Designing an antibody Fv against YbaQ

The target is the putative bacterial HTH-type transcriptional regulator YbaQ.

Target sequence: MTQRLPNIHPGDILLEDFIEPMGLTKNGLATAIGVPATRIGEIARGARSITADTDLRLSRFFGTSEGYWLRLQNAYDLEQAKRGQRYDGIRPYAA

Starting binder, with VH and VL each numbered sequentially: VH: QVQLVQSGAEVKKPGASVKVSCKGSGYTSTAFFLHWVRQAPGQRLEWIGEILYVKGAAKYNQKFKGRVTLTVDISASTAYMELSSLRSEDTAVYYCAREEHLGQNLVLLIWGQGTLVTVSS VL: DVVMTQSPLSLPVTPGEPASISCRSSQSLLDSNGVNNLNWYLQKPGQSPQLLIYGASNRLSGVPDRFSGSGSGTDFTLKISRVEAEDVGVYYCMQVKQTPFTFGQGTKVEIK

Backbone model:
Amino acid sequence: MTQRLPNIHPGDILLEDFIEPMGLTKNGLATAIGVPATRIGEIARGARSITADTDLRLSRFFGTSEGYWLRLQNAYDLEQAKRGQRYDGIRPYAA
Amino acid sequence: QVQLVQSGAEVKKPGASVKVSCKGSGYTSTAFFLHWVRQAPGQRLEWIGEILYVKGAAKYNQKFKGRVTLTVDISASTAYMELSSLRSEDTAVYYCAREEHLGQNLVLLIWGQGTLVTVSS
Amino acid sequence: DVVMTQSPLSLPVTPGEPASISCRSSQSLLDSNGVNNLNWYLQKPGQSPQLLIYGASNRLSGVPDRFSGSGSGTDFTLKISRVEAEDVGVYYCMQVKQTPFTFGQGTKVEIK
């Protein structure tokens, strides 16, 4: 049986690889980086995208490289789009 | 400990395709970027692209856009780089490398052993 | 693309003598967190590249203290205080500030 891998939202990575292993809470993180608790909660459940502002705050707090969270978001968005429709009907520009 | 083992050397004709595998072991997390880098004989290292290992989203060096495809098969712990429409200048050693973060520093820390791809007529 | 320029490209050294390698980038590698996104690699003959220095000046654990990195922004230097036979190979600087990530031309260090 071939399985299609789940499309992993950056919020899943934030929860499973950062918040939970470090013993943080979503509200505790929000306070520590100076954002509303609803922002972290929505990101964590996959309802909100990570923006440049959020990336810079998370990168500084967790010690990841600048842009790390934006790269995760971009990966999610591209895969989500590809699962929703096909783009191979668009002909490449011929130079 | 993390290890990356690549597939064996390939000899191809111009116009053909090649698919290089990179099998990993020892991972404690799958939320990382795997990078592909090549080195033509006597030349500098050249970045090809990156792929988020856990789900296969890729970004490419524009130089190779349209000819390179990066994929992953998580159940086999294996990533792939496929290069199509091969030319003689594609002769190179191809490496996979795992991104790590040392503090806020992005590094390519763990490298595969390399795969020689020779394109000759 | 960020252009990385190394000098010299060839560096024959007498064992026990110092070596110095310059790397310049076409734009600043310093980010908003104060990180210089410049790494140094050694590729020994027949081997994969191995990380020596990260963030311009941080020595990776296990790298001998005869290796040191310095610089910021656009100008960076790798120094080997006393070259040993095991240091032979090609040294590359690599920028990781923005994609495509790019390398210098390499500096071939060899014993003369």

All structures and binding effects described here are predicted by computation, and none is measured.

1. Problem: Is VL D31L a gain or a loss for binding, in your view? Solution: A predicted loss, so the starting design remains the current lead. Neither version settles into a reliable position on the target, so no contacts explain why leucine fares worse than aspartate.

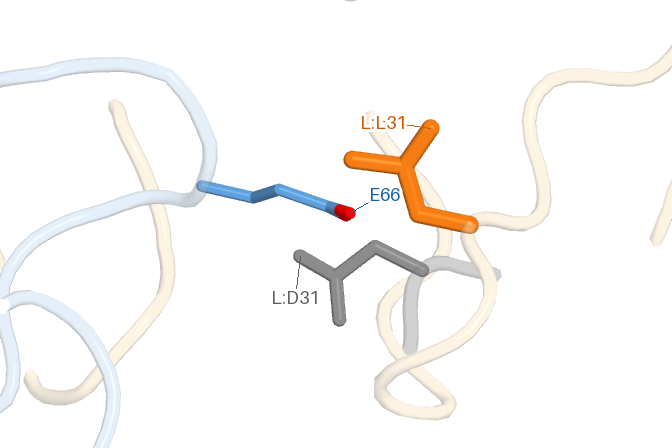
VL D31L near target E66, with the old side chain gray, the new one orange and the target blue. The close-ups each come from a single predicted structure, whose polar contacts are dashed; the text counts only contacts that most of the models share.

2. Problem: Is predicted binding worse or better with VH N105S? Solution: Far better, and this mutant becomes the current lead. The Fv now has a defined placement, yet the serine only grazes target S65. A smaller side chain may help CDR-H3 fit, but that faint contact does not explain so large a gain.

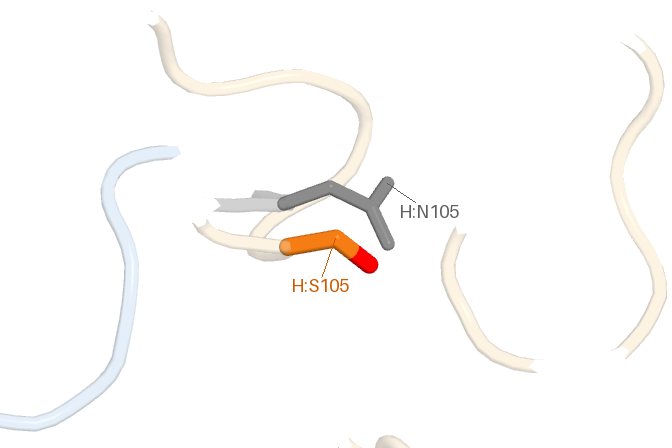
VH N105S, with no target residue near enough to draw.

3. Problem: How is modelled binding affected by VH K55Q? Solution: Very positively, and the mutation is carried forward. In CDR-H2, lysine hydrogen-bonds to target N7 and rests against A75. Glutamine keeps that packing and bonds to the backbone of target A75 instead. A shorter, neutral amide may suit this helix better than a long, charged side chain.

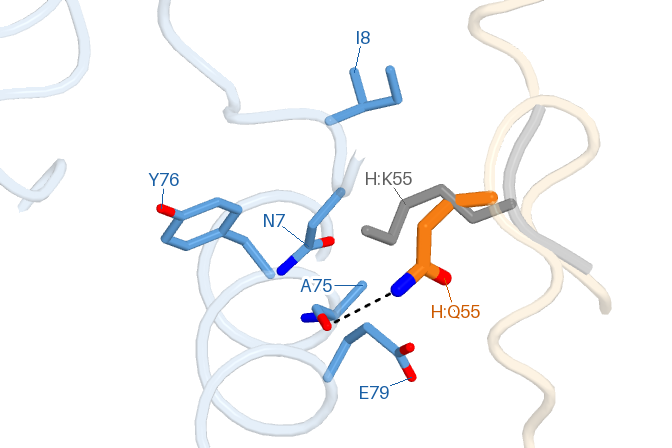
VH K55Q with target N7, I8, A75, Y76 and E79.

4. Problem: What does VH H101L do to affinity? Solution: Predicted affinity decreases, and histidine stays. This CDR-H3 residue lies against target T64, S65 and Y68 and hydrogen-bonds to both the backbone and side chain of S65. Leucine still meets target T64 and Y68 but cannot make either bond, which probably accounts for the loss.

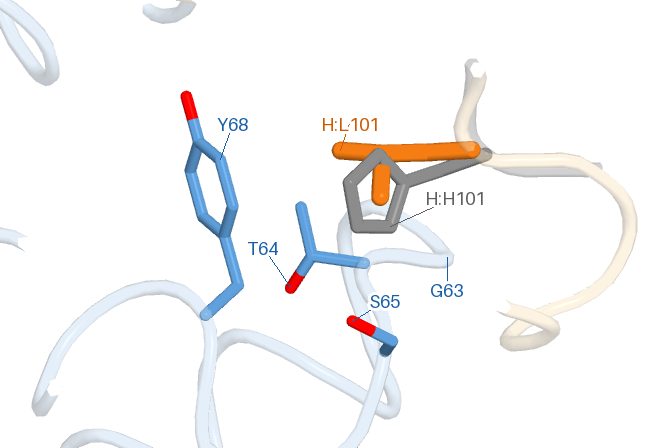
VH H101L with target G63, T64, S65 and Y68.

5. Problem: Would you call VL F101Y a gain or a loss? Solution: Seemingly neither; the prediction is a wash, and the current lead stands. The CDR-L3 phenylalanine has no lasting target contact, and tyrosine merely brushes target R71. Elsewhere, VH Q104 loses its hydrogen bond to the backbone of target S59.

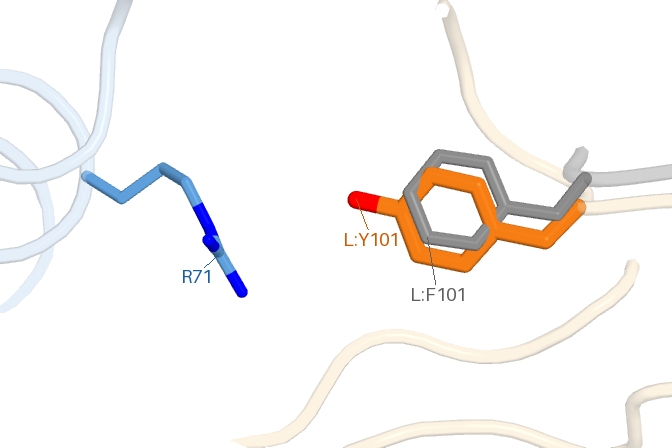
VL F101Y with target R71.

6. Problem: Is computed binding worse or better with VH Q104G? Solution: Neither, so glutamine stays. Glycine gives up packing against target S59 and G63 and a hydrogen bond to the S59 backbone, while VL N33 also loses its bond to target S59. The backbone-to-backbone bond with target G63 survives, suggesting that the main chain matters more here than the side chain.

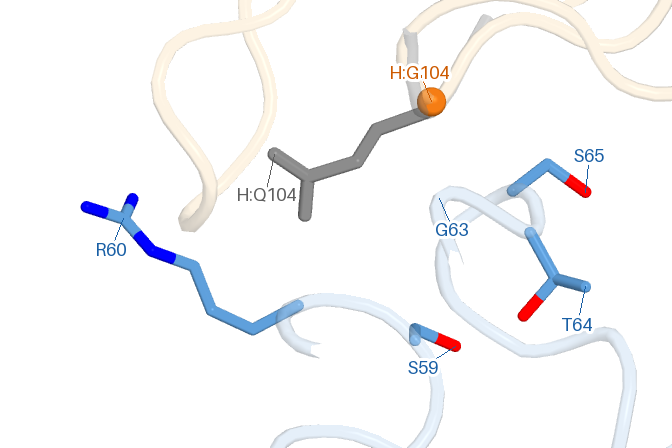
VH Q104G with target S59, R60 and G63.

7. Problem: How does predicted binding respond to VH V54I? Solution: It hardly changes, and the mutation is dropped. Valine and isoleucine both sit against target I8, so the extra carbon in CDR-H2 finds no new partner.

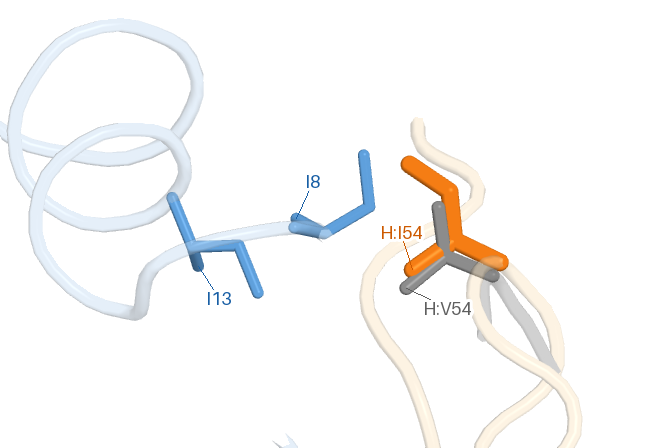
VH V54I with target I8 and I13.

8. Problem: What is the combined effect of VH V54I, VH Q104G and VL K97R on affinity? Solution: No discernible effect is predicted, and none is kept. The VH mutations behave as they do alone, retaining contact with target I8 and the G63 backbone while the bonds to S59 disappear. In CDR-L3, arginine forms a salt bridge with target E66 where lysine has no stable contact, yet the set is no better overall.

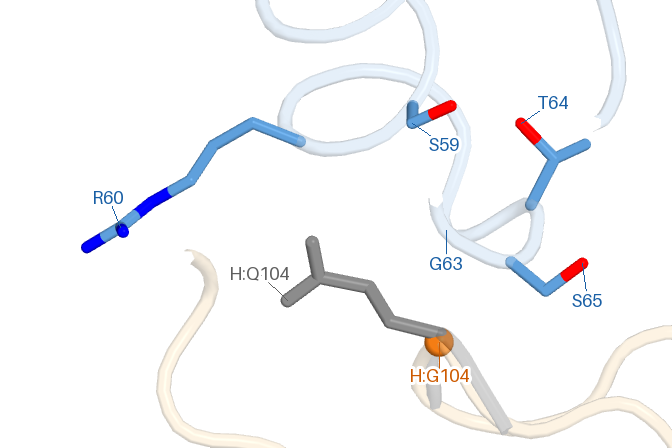
VH Q104G, one of this mutant's mutations, with target S59, R60 and G63.

9. Problem: Do VH H35Y, VH L52Y and VH H101Q add up to a gain or a loss? Solution: A predicted loss, so all are discarded. VH Y35 skims target R71 as histidine does, and VH Y52 adds target A75 to its L72 contact. VH Q101 keeps both hydrogen bonds to target S65 but no longer packs against it. Meanwhile, target Y68 loses its bond to the VH A31 backbone and its packing with VH F33, and VH Q104 loses its bond to target S59. The bulkier rings may shift the loops, but no single mutation can be blamed.

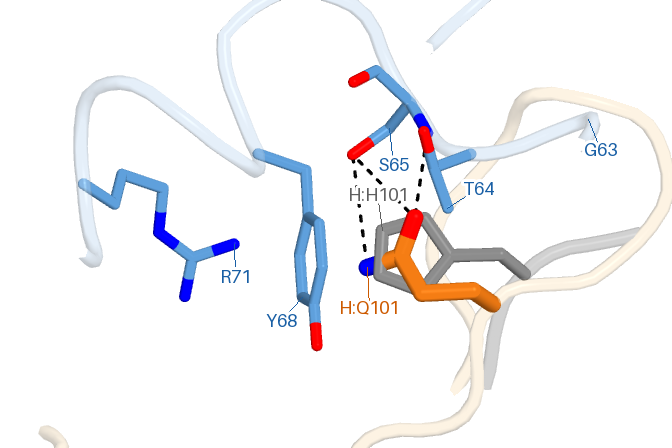
VH H101Q with target T64, S65 and Y68.

10. Problem: Is modelled binding worse or better with VH T30L, VL N33L and VL K97R? Solution: Better, and all three enter the current lead. VH position 30 has no persistent contact before or after. VL L33 trades asparagine's hydrogen bond to target S59 for packing against L56 and E66, and VL R97 again pairs with target E66. VH Q104 leaves target S59 and bonds to the R60 backbone. Nonpolar packing beside a salt bridge plausibly helps, though the credit belongs to the set.

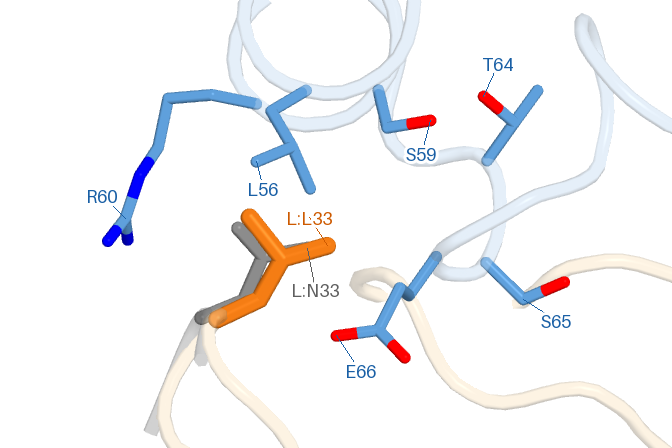
VL N33L with target L56, S59, R60 and E66.

11. Problem: How is predicted binding affected by VL S32D? Solution: It isn't, really, and serine stays. Serine hydrogen-bonds to target E66 through both its backbone and its hydroxyl. Aspartate keeps only the backbone bond and lies against that glutamate, bringing two negative charges together. The remaining bond and added packing may offset the repulsion.

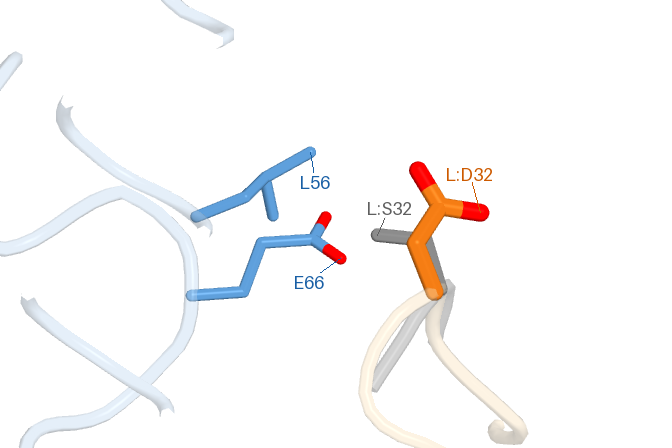
VL S32D with target L56 and E66.

12. Problem: What does VH V54I do to the affinity of the current lead now? Solution: Nothing discernible in the prediction, so valine remains. In this background, either side chain makes only glancing contact with target I8.

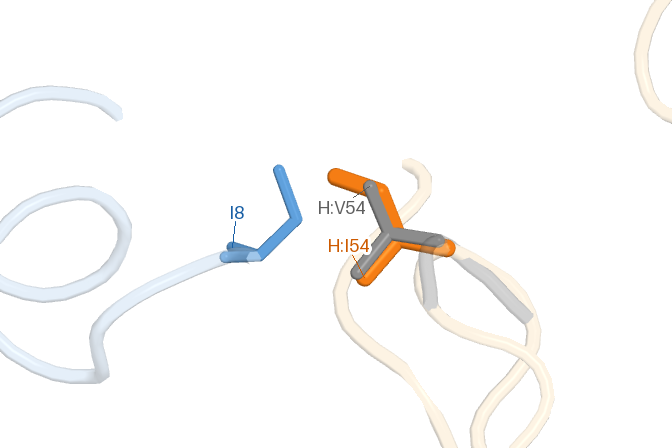
VH V54I with target I8.

13. Problem: Would you expect a gain or a loss from VH Q104H? Solution: The computed result is a wash, and the mutation is not kept. Histidine preserves the bonds to the backbones of target R60 and G63, adding one to the S59 backbone and packing against R60. As with glycine, the side chain seems to matter little.

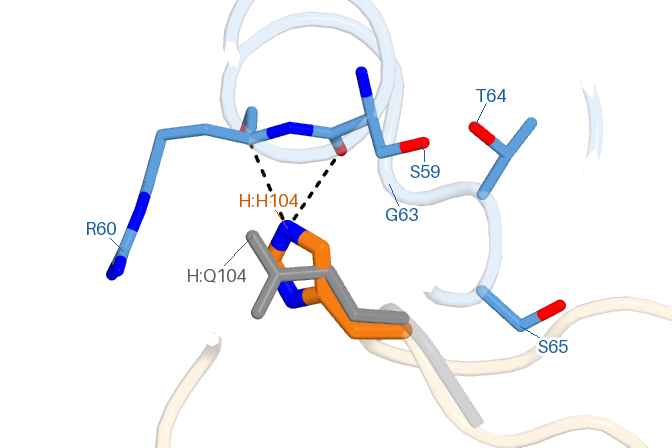
VH Q104H with target S59, R60 and G63.

14. Problem: Is predicted binding worse or better with VH S29E, VH L52F and VL L33H? Solution: Worse, and the current lead stands. VH E29 replaces a hydrogen bond to target D17 with a nearby like charge. VH F52 reaches target I13 as well as L72. VL H33 leaves target E66, lies against L56, S59 and R60, and bonds to the L56 backbone. VH Q104 switches its bond from target R60 to S59, and VH A31 loses its bond to target Y68. Repulsion or that lost bond may outweigh the new contacts, but the causes cannot be separated.

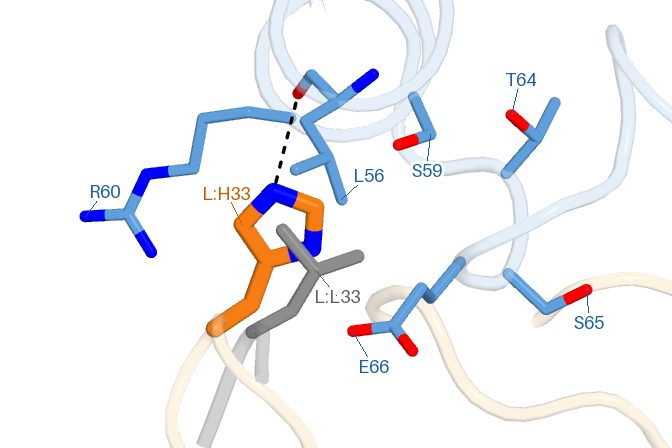
VL L33H with target L56, S59, R60 and E66.

15. Problem: How is modelled binding affected by VH E50R, VH G103K and VL L33I? Solution: Very negatively; the mutant has no dependable placement and is discarded. In the current lead, VH E50 forms a salt bridge with target R71, VH G103 brushes target G63, and VL L33 meets target L56 and E66. Reversing the charge opposite an arginine is a likely culprit, although a bulky lysine or a differently branched isoleucine could contribute.

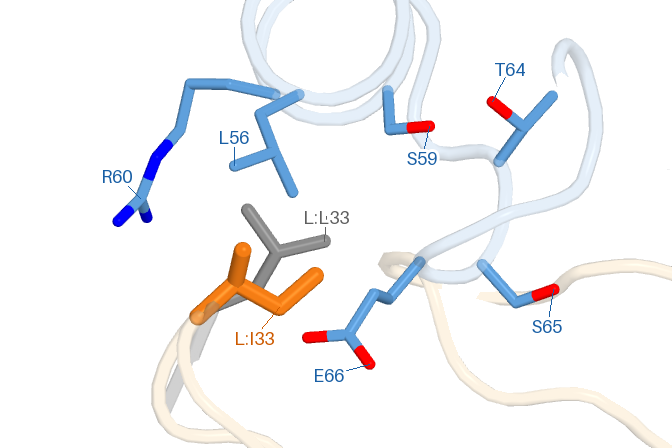
VL L33I, overlaid on the current lead's pose, with target L56, S59 and E66.

16. Problem: What effect does VH A31Y have on affinity? Solution: Predicted affinity is about the same, and alanine stays. Alanine touches target I13, and its backbone bonds to Y68. Tyrosine spreads across target I8, I13, E16 and D17 and bonds to E16, but the Y68 bond is lost. These changes in CDR-H1 may cancel out.

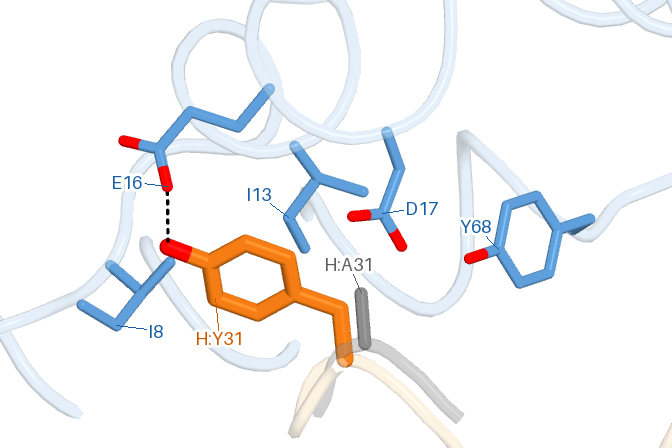
VH A31Y with target I8, I13, E16, D17 and Y68.

17. Problem: Is VH V54F a gain or a loss, in your view? Solution: Neither, by prediction, so the current lead is unchanged. Valine scarcely reaches target I8, whereas phenylalanine rests against I8, I13 and L72. The contacts do not explain why this extra hydrophobic packing brings no benefit.

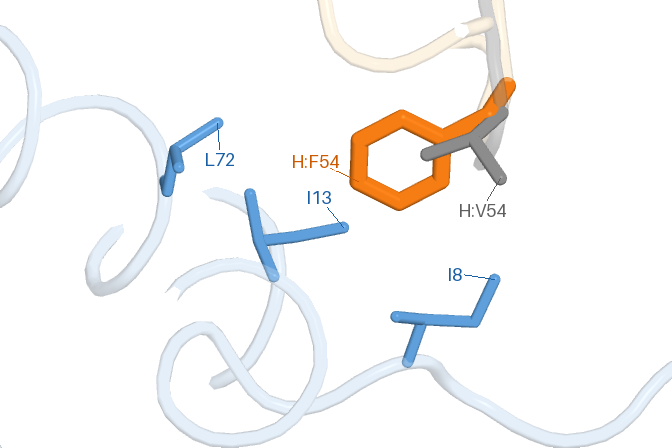
VH V54F with target I8, I13 and L72.

18. Problem: Is computed binding worse or better with VH F33D? Solution: Far worse, and phenylalanine stays. Its ring lies against target Y68, R71 and L72, whereas the aspartate mutant cannot be placed with confidence. A small, charged group presumably cannot replace an aromatic ring on this largely nonpolar patch, even with an arginine nearby.

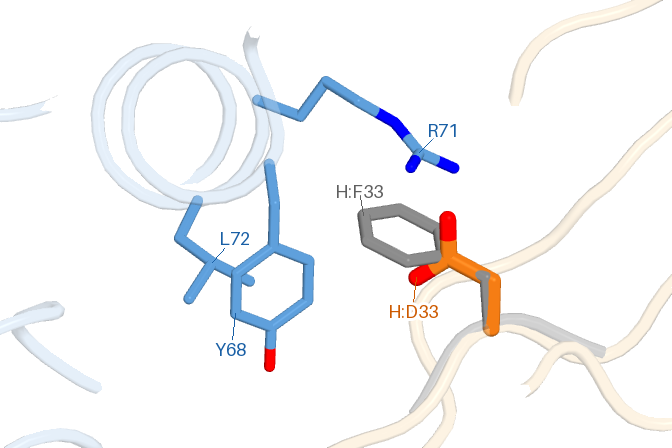
VH F33D, overlaid on the current lead's pose, with target Y68, R71 and L72.

The best design overall is mutant 10, which carries VH T30L, K55Q and N105S with VL N33L and K97R. It is predicted to bind far better than the start, through a confidently modelled interface.

Final sequence: VH: QVQLVQSGAEVKKPGASVKVSCKGSGYTSLAFFLHWVRQAPGQRLEWIGEILYVQGAAKYNQKFKGRVTLTVDISASTAYMELSSLRSEDTAVYYCAREEHLGQSLVLLIWGQGTLVTVSS VL: DVVMTQSPLSLPVTPGEPASISCRSSQSLLDSLGVNNLNWYLQKPGQSPQLLIYGASNRLSGVPDRFSGSGSGTDFTLKISRVEAEDVGVYYCMQVRQTPFTFGQGTKVEIK

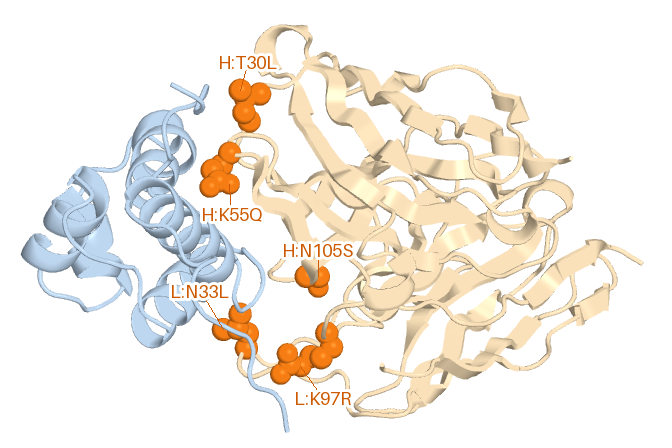
The final complex, with the target pale blue, the binder pale orange and side chains that differ from the start as orange spheres.

Against YbaQ, the predictions favor an aromatic VH F33 on target Y68, R71 and L72, with nonpolar VH L52 beside it and acidic VH E50 and E99 pairing with target R71. Around this core they favor hydrogen-bonding side chains: VH H101 at target S65, VH S29 at target D17, and neutral VH Q55, which in the final design bonds to both target N7 and the A75 backbone. Serine is strongly preferred to asparagine at VH 105, despite little direct contact.

On the light chain, hydrophobic VL L33 at target L56 and positive VL R97 at target E66 are favored as part of a set with VH T30L. The backbones of VH A31, VH Q104 and VL S32 bond to target Y68, G63 and E66, respectively. These positions, like VH 54, tolerate the side chains tried without predicted gain.

The predictions argue against an acid at VH 33 or a side chain unable to hydrogen-bond at VH 101. Less certainly, since the evidence comes from combined mutations, they disfavor a positive charge facing target R71, a negative one facing target D17, and bulky rings at VH 52.